Study questions on a computed binder for the LysM effector Vd2LysM

The target is the secreted LysM effector Vd2LysM, from Hypocreomycetidae.

Target sequence: MRPDVFVLFTAFLGPAAAYRRTCSHTGKGEGWYIIRRGDNFNAVAADFCTSTNVLTEWNHISTITDNMVNTKIKVPCRWNAGKQRDCLKDQKSSNGWYHIVSGDELKDIAYDFCTTSGSLAGMNGISNPDYIKANTDIVVPCSWN

Starting binder, the first reference: MTLEELIAAIERESPQAAALARRFRELTRDYLSDEEIARRIREMIEESRRTSSLPLDKIIALAIHRLLRAAERRFGQ

Modelled complex:
């Protein structure tokens, strides 16, 4: 197979990390993340709604280095399998859009996007945070790399 | 309409959406024919257009992003 022929445009450097890093859930709010080439330690921590200090303590590392590519690190991984939410990044801001699906609650959406339901309601002009409508789109923090 | 023609039409509205469509094709090419890929893209865009008040370029990009995320969960690793 020659898949490399099809990455000749800006797809290689387009919205690189255009979507949020994922983890393989191992239970109790923890999981494994496989380090990719070009990972930034602060960006990895942000994707998992944690700090570099927490990742340092959990993994006994000071930062991410090139020799760690394709190795696992332990990360907070509190999303249910298949339920981790991601956003479409607005290229002009630190925000993006999330499509609300049946069963979503604003507090859970906010939790996935490392923010609070009050802040998310304010961003979207939602007067009643306990009532959101499925199949609509909302603005969320979306600064993944 | 062929998948290439569909992606070209999408690119006129949203280069971001076209890039996502190409990634979706790359991820799914061993599992889905080009015809089936095009059908899924058209259906998701149409569904999103019926329910969203966003500008068309954002509707298209978000629809394809949803498809890509679902495919990553199913076929990624």
């Amino acid at each position: 197979m020659r898949p490399d022929v099809f990455v000749l445009f800006t797809a290689f450097l387009g919205p690189a990390a255009a979507y949020r890093r994922t983890c393989s859930h191992t239970g109790k709010g923890e999981g494994w993340y496989i380090i990719r080439r070009g990972d930034n330690f602060n960006a990895v921590a942000a994707d998992f709604c944690t700090s570099t200090n927490v990742l340092t303590e959990w993994n006994h590392i000071s930062t991410i280095t090139d020799n760690m590519v394709n190795t696992k690190i332990k990360v907070p991984c509190r999303w249910n399998a298949g339920k981790q939410r991601d956003c479409l990044k607005d290229q002009k801001s630190s925000n993006g859009w999330y499509h609300i699906v049946s069963g979503d609650e604003l507090k859970d959406i906010a939790y996935d996007f490392c923010t609070t339901s009050g802040s998310l309601a304010g961003m979207n002009g939602i007067s009643n945070p306990d009532y959101i409508k499925a199949n609509t789109d909302i603005v969320v923090p979306c600064s993944w790399n | 309409m062929t998948l290439e023609e569909l992606i070209a039409a999408i690119e006129r509205e949203s280069p971001q959406a076209a890039a996502l469509a190409r990634r979706f094709r790359e991820l799914t090419r061993d599992y889905l024919s080009d015809e089936e890929i095009a059908r899924r893209i058209r259906e998701m865009i149409e569904e999103s257009r019926r329910t969203s008040s966003l500008p068309l370029d954002k509707i298209i990009a978000l629809a394809i992003h949803r498809l890509l995320r679902a495919a990553e969960r199913r076929f990624g690793q």

The structures and binding effects described here are plausible, but all are computed predictions, not measurements.

Round 1 makes two edits, R23E and E72D. The binder's Arg23, on helix 2, packs against the target's Tyr19. The binder's Glu72, on helix 4, packs on the same tyrosine and hydrogen-bonds to it. Do R23E and E72D together reduce the binder's affinity for the target?

Result: No, predicted affinity seems to increase, and the pair becomes the reference. Glu23 only grazes the target around Leu13, Gly14, Ala17 and Tyr19, while Asp72 still packs on Tyr19 without the hydrogen bond. The binder's His65 also gains contact with Leu88. These modest changes do not clearly explain the gain, nor show which edit matters.

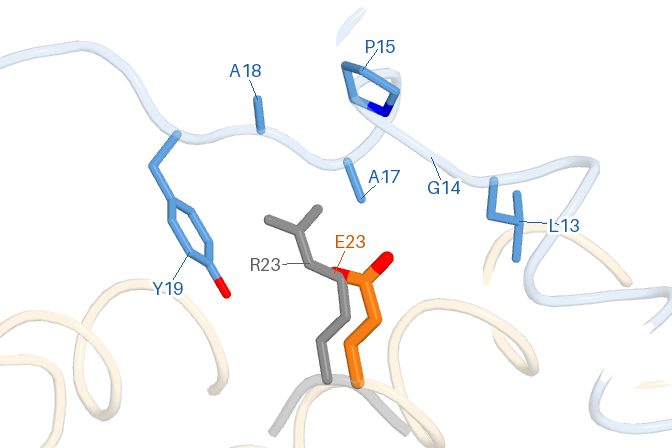
R23E beside the target's Ala17 and Tyr19, with the old side chain in gray, the new one in orange and the target's residues in blue. In every panel, a dashed line is a polar contact in that particular model; the discussion ignores those that don't recur across predictions.

Round 2 edits two leucines, L20M and L68M. The binder's Leu20, on helix 2, lightly touches the target's Leu88. Leu68, on helix 4, packs on Tyr19. What do L20M and L68M do to the binder's affinity for the target?

Result: They are predicted to raise it, and both are carried forward. Met20 now packs on Ala17, and Met68 keeps its hold on Tyr19. Elsewhere, the binder's Glu47 reaches Asn135 and Arg66 hydrogen-bonds to His99, though His65 loses Cys87. Methionine is oily and flexible, which may help it fit here, but the two edits are not separated.

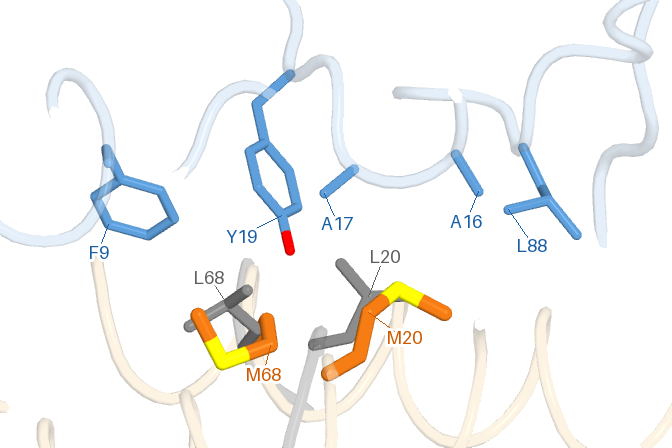
L20M and L68M, drawn with the target's Ala17, Tyr19 and Leu88.

Round 3 combines E23F and L54M. The binder's Glu23, on helix 2, grazes the target's Phe12, Ala17 and Tyr19. Leu54, in a loop, packs on Trp97 and Asp137. Is the E23F, L54M variant predicted to be the better binder here?

Result: No, it is predicted worse, and the reference stays. Phe23 packs on the target's Val5 and Phe9, and Met54 keeps both of Leu54's partners. Gly76 also gains a backbone-to-backbone hydrogen bond with Arg2, but Arg66 loses its hydrogen bond to His99. That lost polar contact may contribute; the extra aromatic packing evidently does not make up the difference.

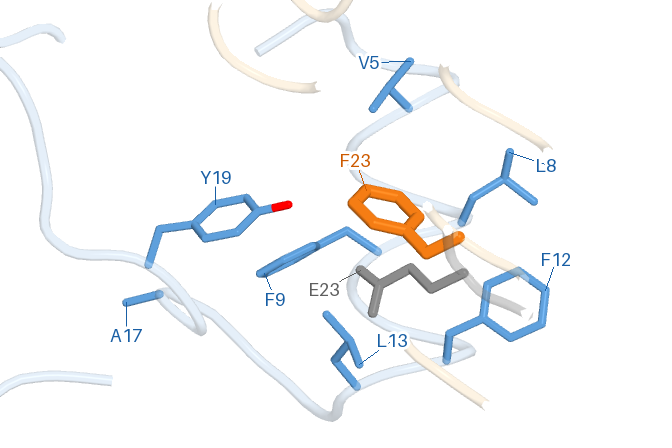
E23F, with the target's Val5, Phe9 and Tyr19 among the residues drawn.

Round 4 tries R66Q and M68I, both on helix 4. The binder's Arg66 packs on His99 and hydrogen-bonds to it, while Met68 packs on Tyr19. Is the effect of R66Q and M68I on affinity positive, negative, or null?

Result: Negative, by prediction, so neither edit is kept. Gln66 still packs on His99, adds Tyr98, and hydrogen-bonds to the backbone of His99. Ile68 still packs on Tyr19. Ser52 gains packing on Asp137, but Thr51 no longer packs on Asn135. Isoleucine is stiffer than methionine and may fit less well, though the pair leaves the blame unassigned.

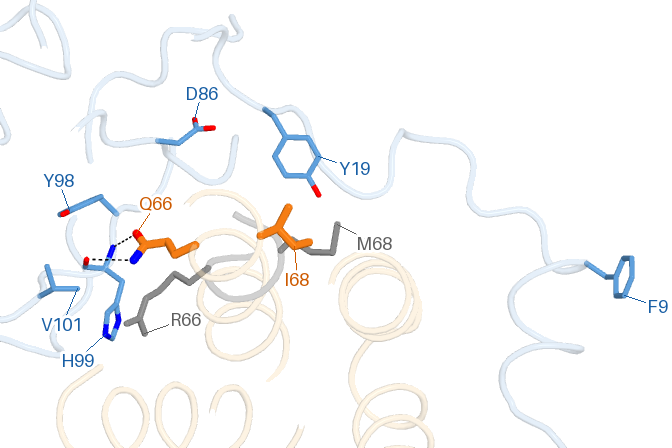
R66Q and M68I, shown with the target's Tyr19, Tyr98 and His99.

Round 5 makes L27M and L54V. The binder's Leu27, on helix 2, has no steady contact with the target; Leu54, in its loop, packs on Trp97 and Asp137. Do L27M and L54V reduce the binder's affinity for the target?

Result: Yes, predicted affinity seems to decrease, and the reference stands. Met27 merely grazes Tyr19, and Val54 still packs on both of its partners. Valine is smaller than leucine, so it may cover the tryptophan less fully, but the listed contacts do not prove this, and L27M could share the cost.

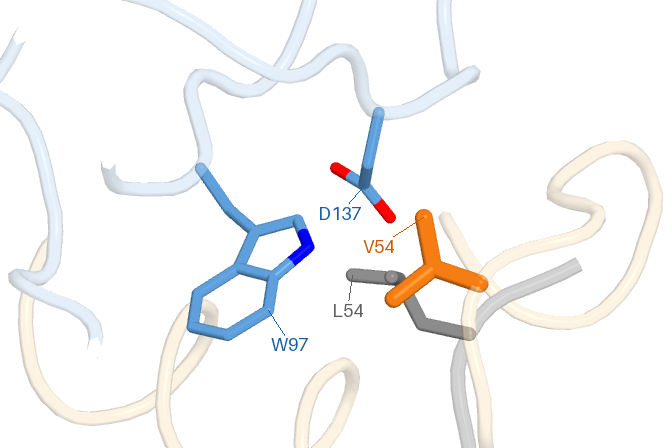
L54V next to the target's Trp97 and Asp137.

Round 6 pairs S52L with D72E. The binder's Ser52, in the loop, hydrogen-bonds to the target's Asp137. Asp72, on helix 4, makes no steady target contact in the current reference. What do S52L and D72E do to the binder's affinity for the target?

Result: They are predicted to lower it by a large margin, and the reference is unchanged. The model no longer settles on a reliable binding arrangement, so no new contacts can be read. Leucine's side chain cannot hydrogen-bond to Asp137, which is a likely problem, though D72E was changed at the same time.

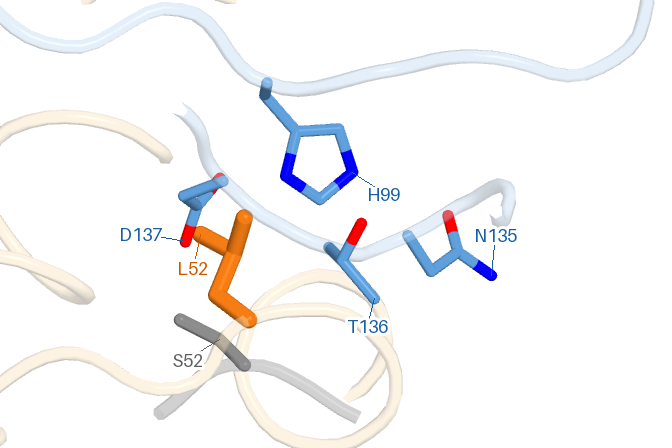
S52L laid onto the earlier design's pose, near the target's Asn135 and Asp137.

Round 7 makes one edit, M20F. The binder's Met20, on helix 2, packs on the target's Ala17. Is the M20F variant predicted to be the better binder here?

Result: No, it is predicted to be comparable, so the reference keeps its methionine. Phe20 packs on Leu88 instead. Met68 gains a hydrogen bond from its backbone to Tyr19, while His65 loses its packing on Asp86. The position seems to accept either large, oily side chain, with gains and losses roughly balancing.

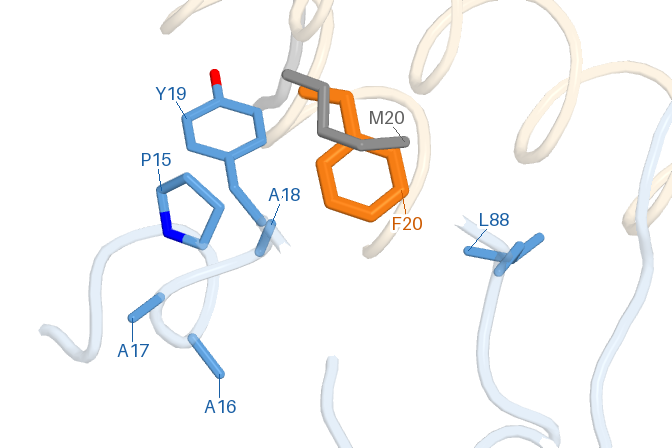
M20F, with the target's Ala17 and Leu88 among the residues drawn.

Round 8 edits M68L and D72E on helix 4. The binder's Met68 packs on the target's Tyr19, and Asp72 has no steady contact. Is the effect of M68L and D72E on affinity positive, negative, or null?

Result: Negative, according to the prediction, and the reference remains. Leu68 loses steady contact with the target, while Glu72 takes up packing on Tyr19. Glu47 also loses Asn135, and Arg66 loses its hydrogen bond to His99. Leucine's shorter reach may be part of the reason, but the edits are not separated.

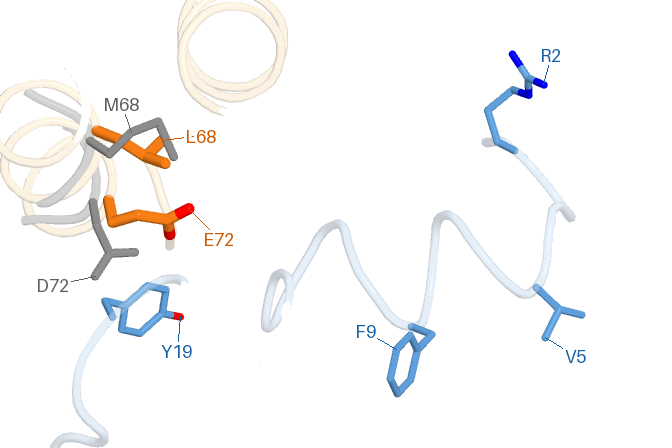
M68L and D72E, drawn around the target's Tyr19 and Phe9.

Round 9 tests L27E alone. The binder's Leu27, on helix 2, has no steady target contact. Does L27E reduce the binder's affinity for the target?

Result: Yes, affinity is predicted to decrease, so Leu27 stays. This happens despite new hydrogen bonds: Glu27 to Tyr19, His65 to the backbone of Cys87, and Arg69 to the backbone of Arg20. Only Arg66's hydrogen bond to His99 disappears. The contacts do not explain the loss; placing a charge where an oily side chain sat may carry a cost they do not show.

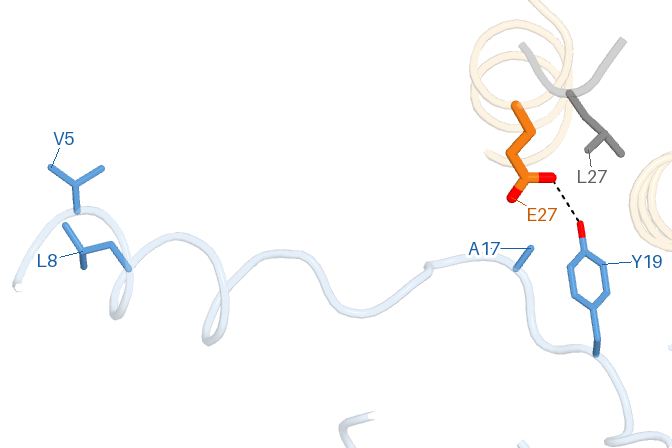
L27E, with the target's Ala17 and Tyr19 nearby.

Round 10 joins E26L on helix 2 with A61L on helix 4. The binder's Glu26 has no steady target contact, and Ala61 just brushes Leu88. What do E26L and A61L do to the binder's affinity for the target?

Result: They are expected to lower it greatly, and neither is adopted. No dependable pose emerges, so the new contacts are unknown. Leucine is much bulkier than alanine and may crowd the surface at position 61, but this pair cannot confirm that.

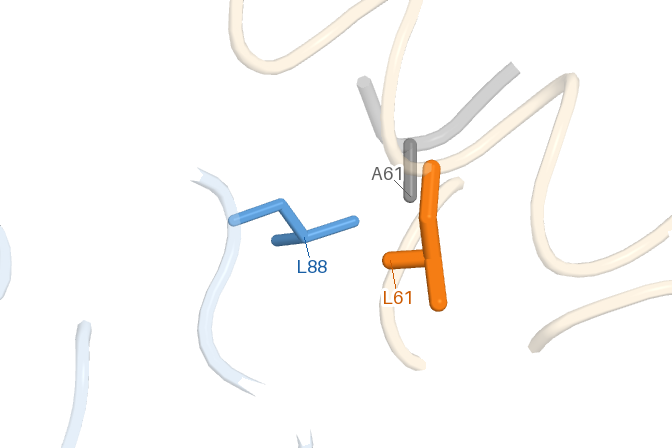
A61L beside the target's Leu88.

Round 11 returns to helix 2 with E26M alone. The binder's Glu26 still lacks a steady target contact. Is the E26M variant predicted to be the better binder here?

Result: No, it is predicted comparable, and the reference is kept. Met26 packs on the target's Phe9, and Glu23 gains a hydrogen bond to Tyr19. Oily methionine plausibly suits phenylalanine, yet these added contacts bring no predicted advantage.

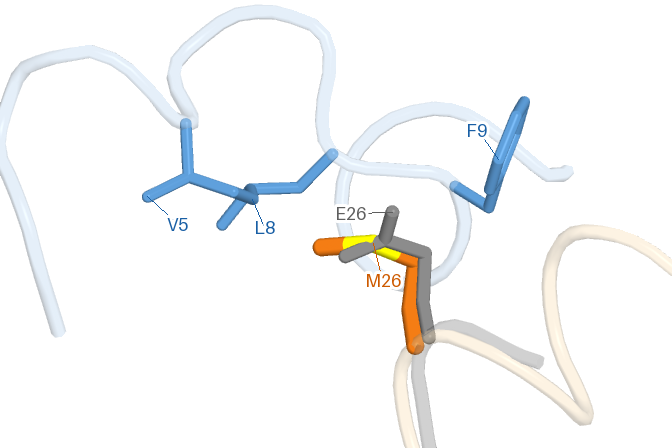
E26M, close to the target's Phe9.

Round 12 makes L54Y alone. The binder's Leu54, in the loop, packs on the target's Trp97 and Asp137. Is the effect of L54Y on affinity positive, negative, or null?

Result: Strongly negative, as predicted, so the leucine remains. The model finds no trustworthy pose for the variant. Tyrosine is larger than leucine and may not fit in its place; here the effect belongs to this edit alone.

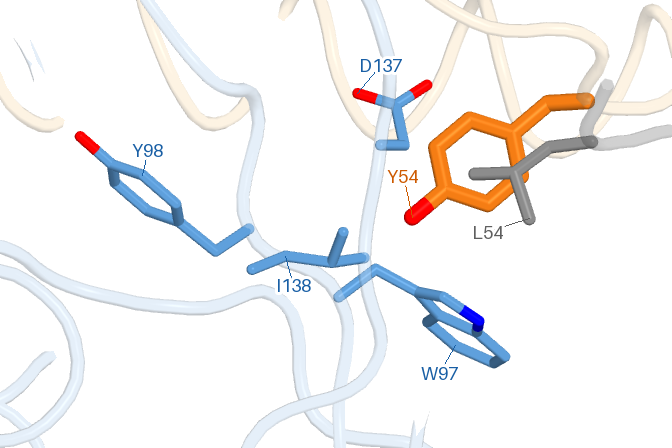
L54Y laid onto the earlier design's pose, with the target's Trp97 and Asp137.

Round 13 tries E47S. The binder's Glu47, on helix 3, packs on the target's Asn135. Does E47S reduce the binder's affinity for the target?

Result: No, predicted affinity seems steady, and the reference is not replaced. Ser47 only grazes Asn135, as its smaller size would suggest. Glutamate's fuller contact therefore appears to add little by itself.

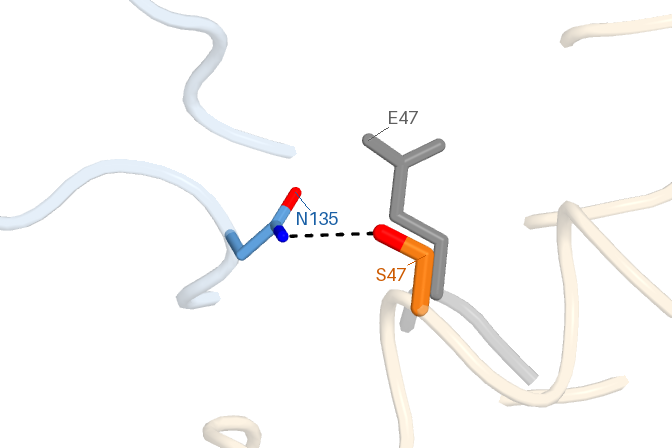
E47S next to the target's Asn135.

Round 14 combines E26A and L54K. The binder's Glu26 has no steady target contact, while Leu54 packs on Trp97 and Asp137. What do E26A and L54K do to the binder's affinity for the target?

Result: They are predicted to lower it severely, and both are dropped. Again the model gives no pose worth reading for contacts. Lysine brings a charge to a spot where an oily side chain had covered tryptophan, a plausible cause, although E26A is also present.

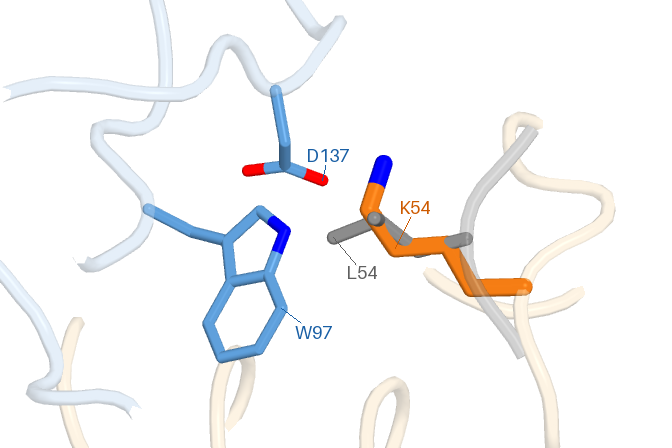
L54K at the target's Trp97 and Asp137.

Round 15 makes E47K and R69K. The binder's Glu47, on helix 3, packs on Asn135. Arg69, on helix 4, packs on Tyr19 and Asp86 and forms a salt bridge with Asp86. Is the E47K, R69K variant predicted to be the better binder here?

Result: No, it is predicted worse, and the reference holds. Lys47 grazes Asn135; Lys69 packs on Asp86 but loses Tyr19 and the salt bridge. His65 gains packing on Cys87 and a hydrogen bond to its backbone. Keeping a positive charge at position 69 does not preserve arginine's contacts, but E47K may also contribute.

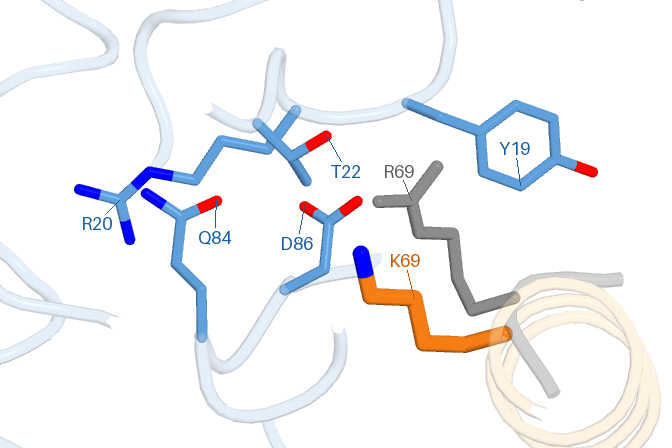
R69K, with the target's Tyr19 and Asp86 among the residues drawn.

Round 16 changes the same helix 4 position alone, with R69S. The binder's Arg69 still packs on Tyr19 and Asp86 and holds its salt bridge with Asp86. Is the effect of R69S on affinity positive, negative, or null?

Result: Positive, with a large predicted gain, and R69S joins the reference. Ser69 packs on Asp86 and hydrogen-bonds to it. The pose shifts: Glu23 hydrogen-bonds to Tyr19, His65 to the backbone of Ala18, and Asp72 forms a salt bridge with Arg36, while Arg66 loses its hydrogen bond to His99. Serine's small size may allow this rearrangement.

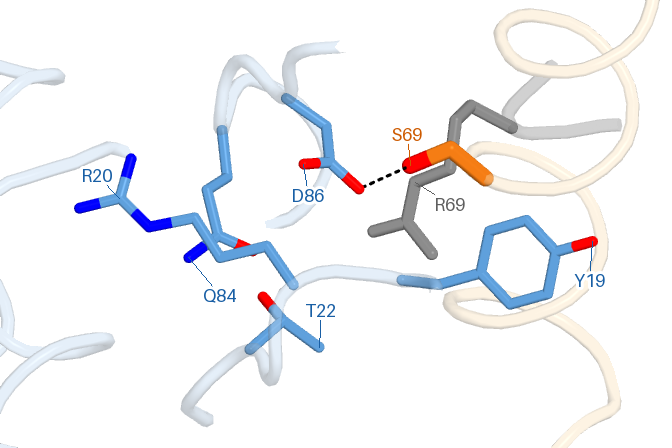
R69S, shown with the target's Tyr19 and Asp86.

Round 17 pairs L54K with G76M. The binder's Leu54 packs on Trp97 and Asp137, and Gly76, also in a loop, only skims the target's Arg36. Do L54K and G76M reduce the binder's affinity for the target?

Result: Yes, affinity is predicted to decrease sharply, leaving the reference as it was. No reliable pose is available. Lysine's charge again replaces an oily contact with tryptophan, which may be the reason, but G76M is not tested separately.

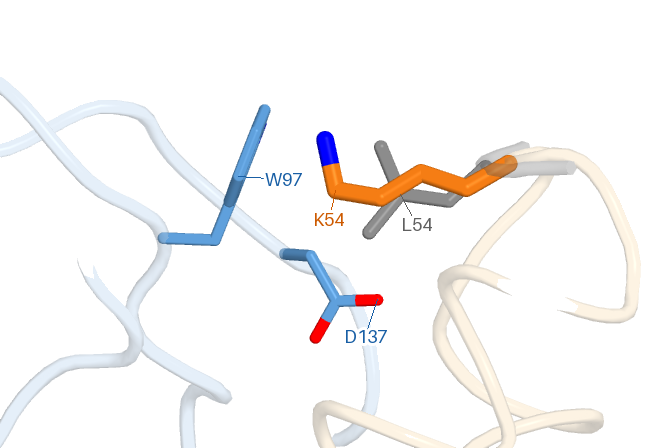
L54K laid onto the earlier design's pose, beside the target's Trp97 and Asp137.

Round 18 makes T51S. The binder's Thr51, on helix 3, packs on Asn135 and hydrogen-bonds to its backbone. What does T51S do to the binder's affinity for the target?

Result: Nothing meaningful is predicted; affinity holds steady, and threonine stays. Ser51 still packs on Asn135 but no longer shows the hydrogen bond. The small, polar character is kept, which may be enough here.

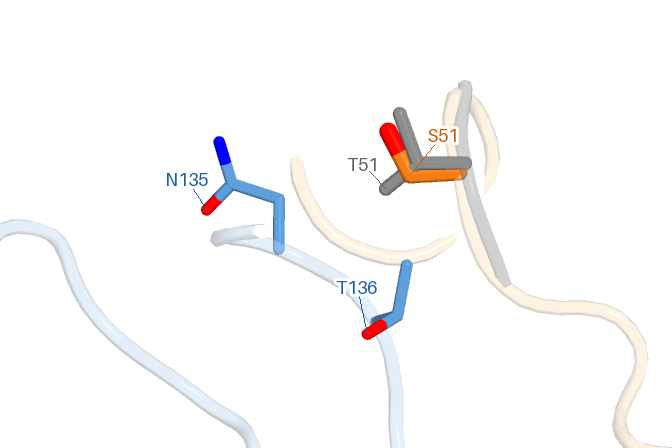
T51S by the target's Asn135 and Thr136.

The best design overall is the reference from round 16, carrying R23E, E72D, L20M, L68M and R69S. It is predicted to bind far better than the starting design.

Best design: MTLEELIAAIERESPQAAAMAREFRELTRDYLSDEEIARRIREMIEESRRTSSLPLDKIIALAIHRLMSAADRRFGQ

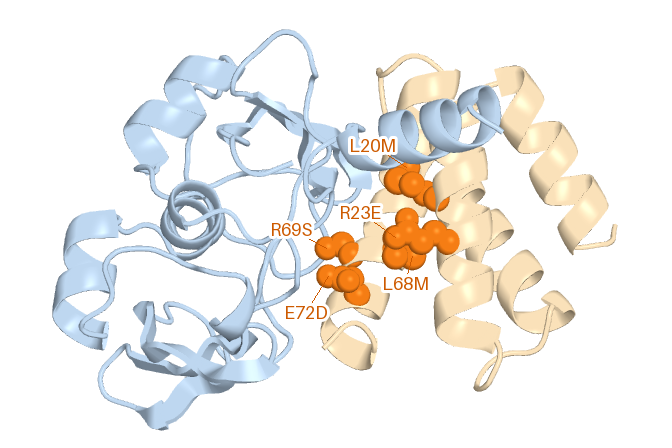
The whole final complex, with the target in pale blue, the binder in pale orange, and the side chains that differ from the start as orange spheres.

What does this target want from a binder? The predictions favor leucine at position 54, against the target's Trp97 and Asp137. Tyrosine alone is strongly disfavored there, and the lysine, methionine and valine variants all fall short, though each came with another edit. Near Tyr19, they favor methionine at 68 over the isoleucine and leucine tried in pairs, and a large oily residue at 20, where methionine and phenylalanine rank alike.

At position 69, facing Asp86, small polar serine is strongly favored over arginine; lysine fares poorly, but only alongside E47K. Aspartate at 72 suits the final pose, where it pairs with Arg36, and glutamate appears only in losing pairs. A small polar residue is acceptable at 51, beside Asn135, and serine at 52 is the safer choice for Asp137. Position 47 tolerates serine.

The predictions advise against a charge at 27, and urge caution with added bulk at 61. Lys58 on Trp97, Leu62 on Leu88, Trp97 and Asp137, and His65 near Tyr19 also help form the final interface, but no edit tests them. Finally, extra contacts are not a reliable guide: L27E gains hydrogen bonds and is predicted worse, while R69S gives up a salt bridge and is predicted far better.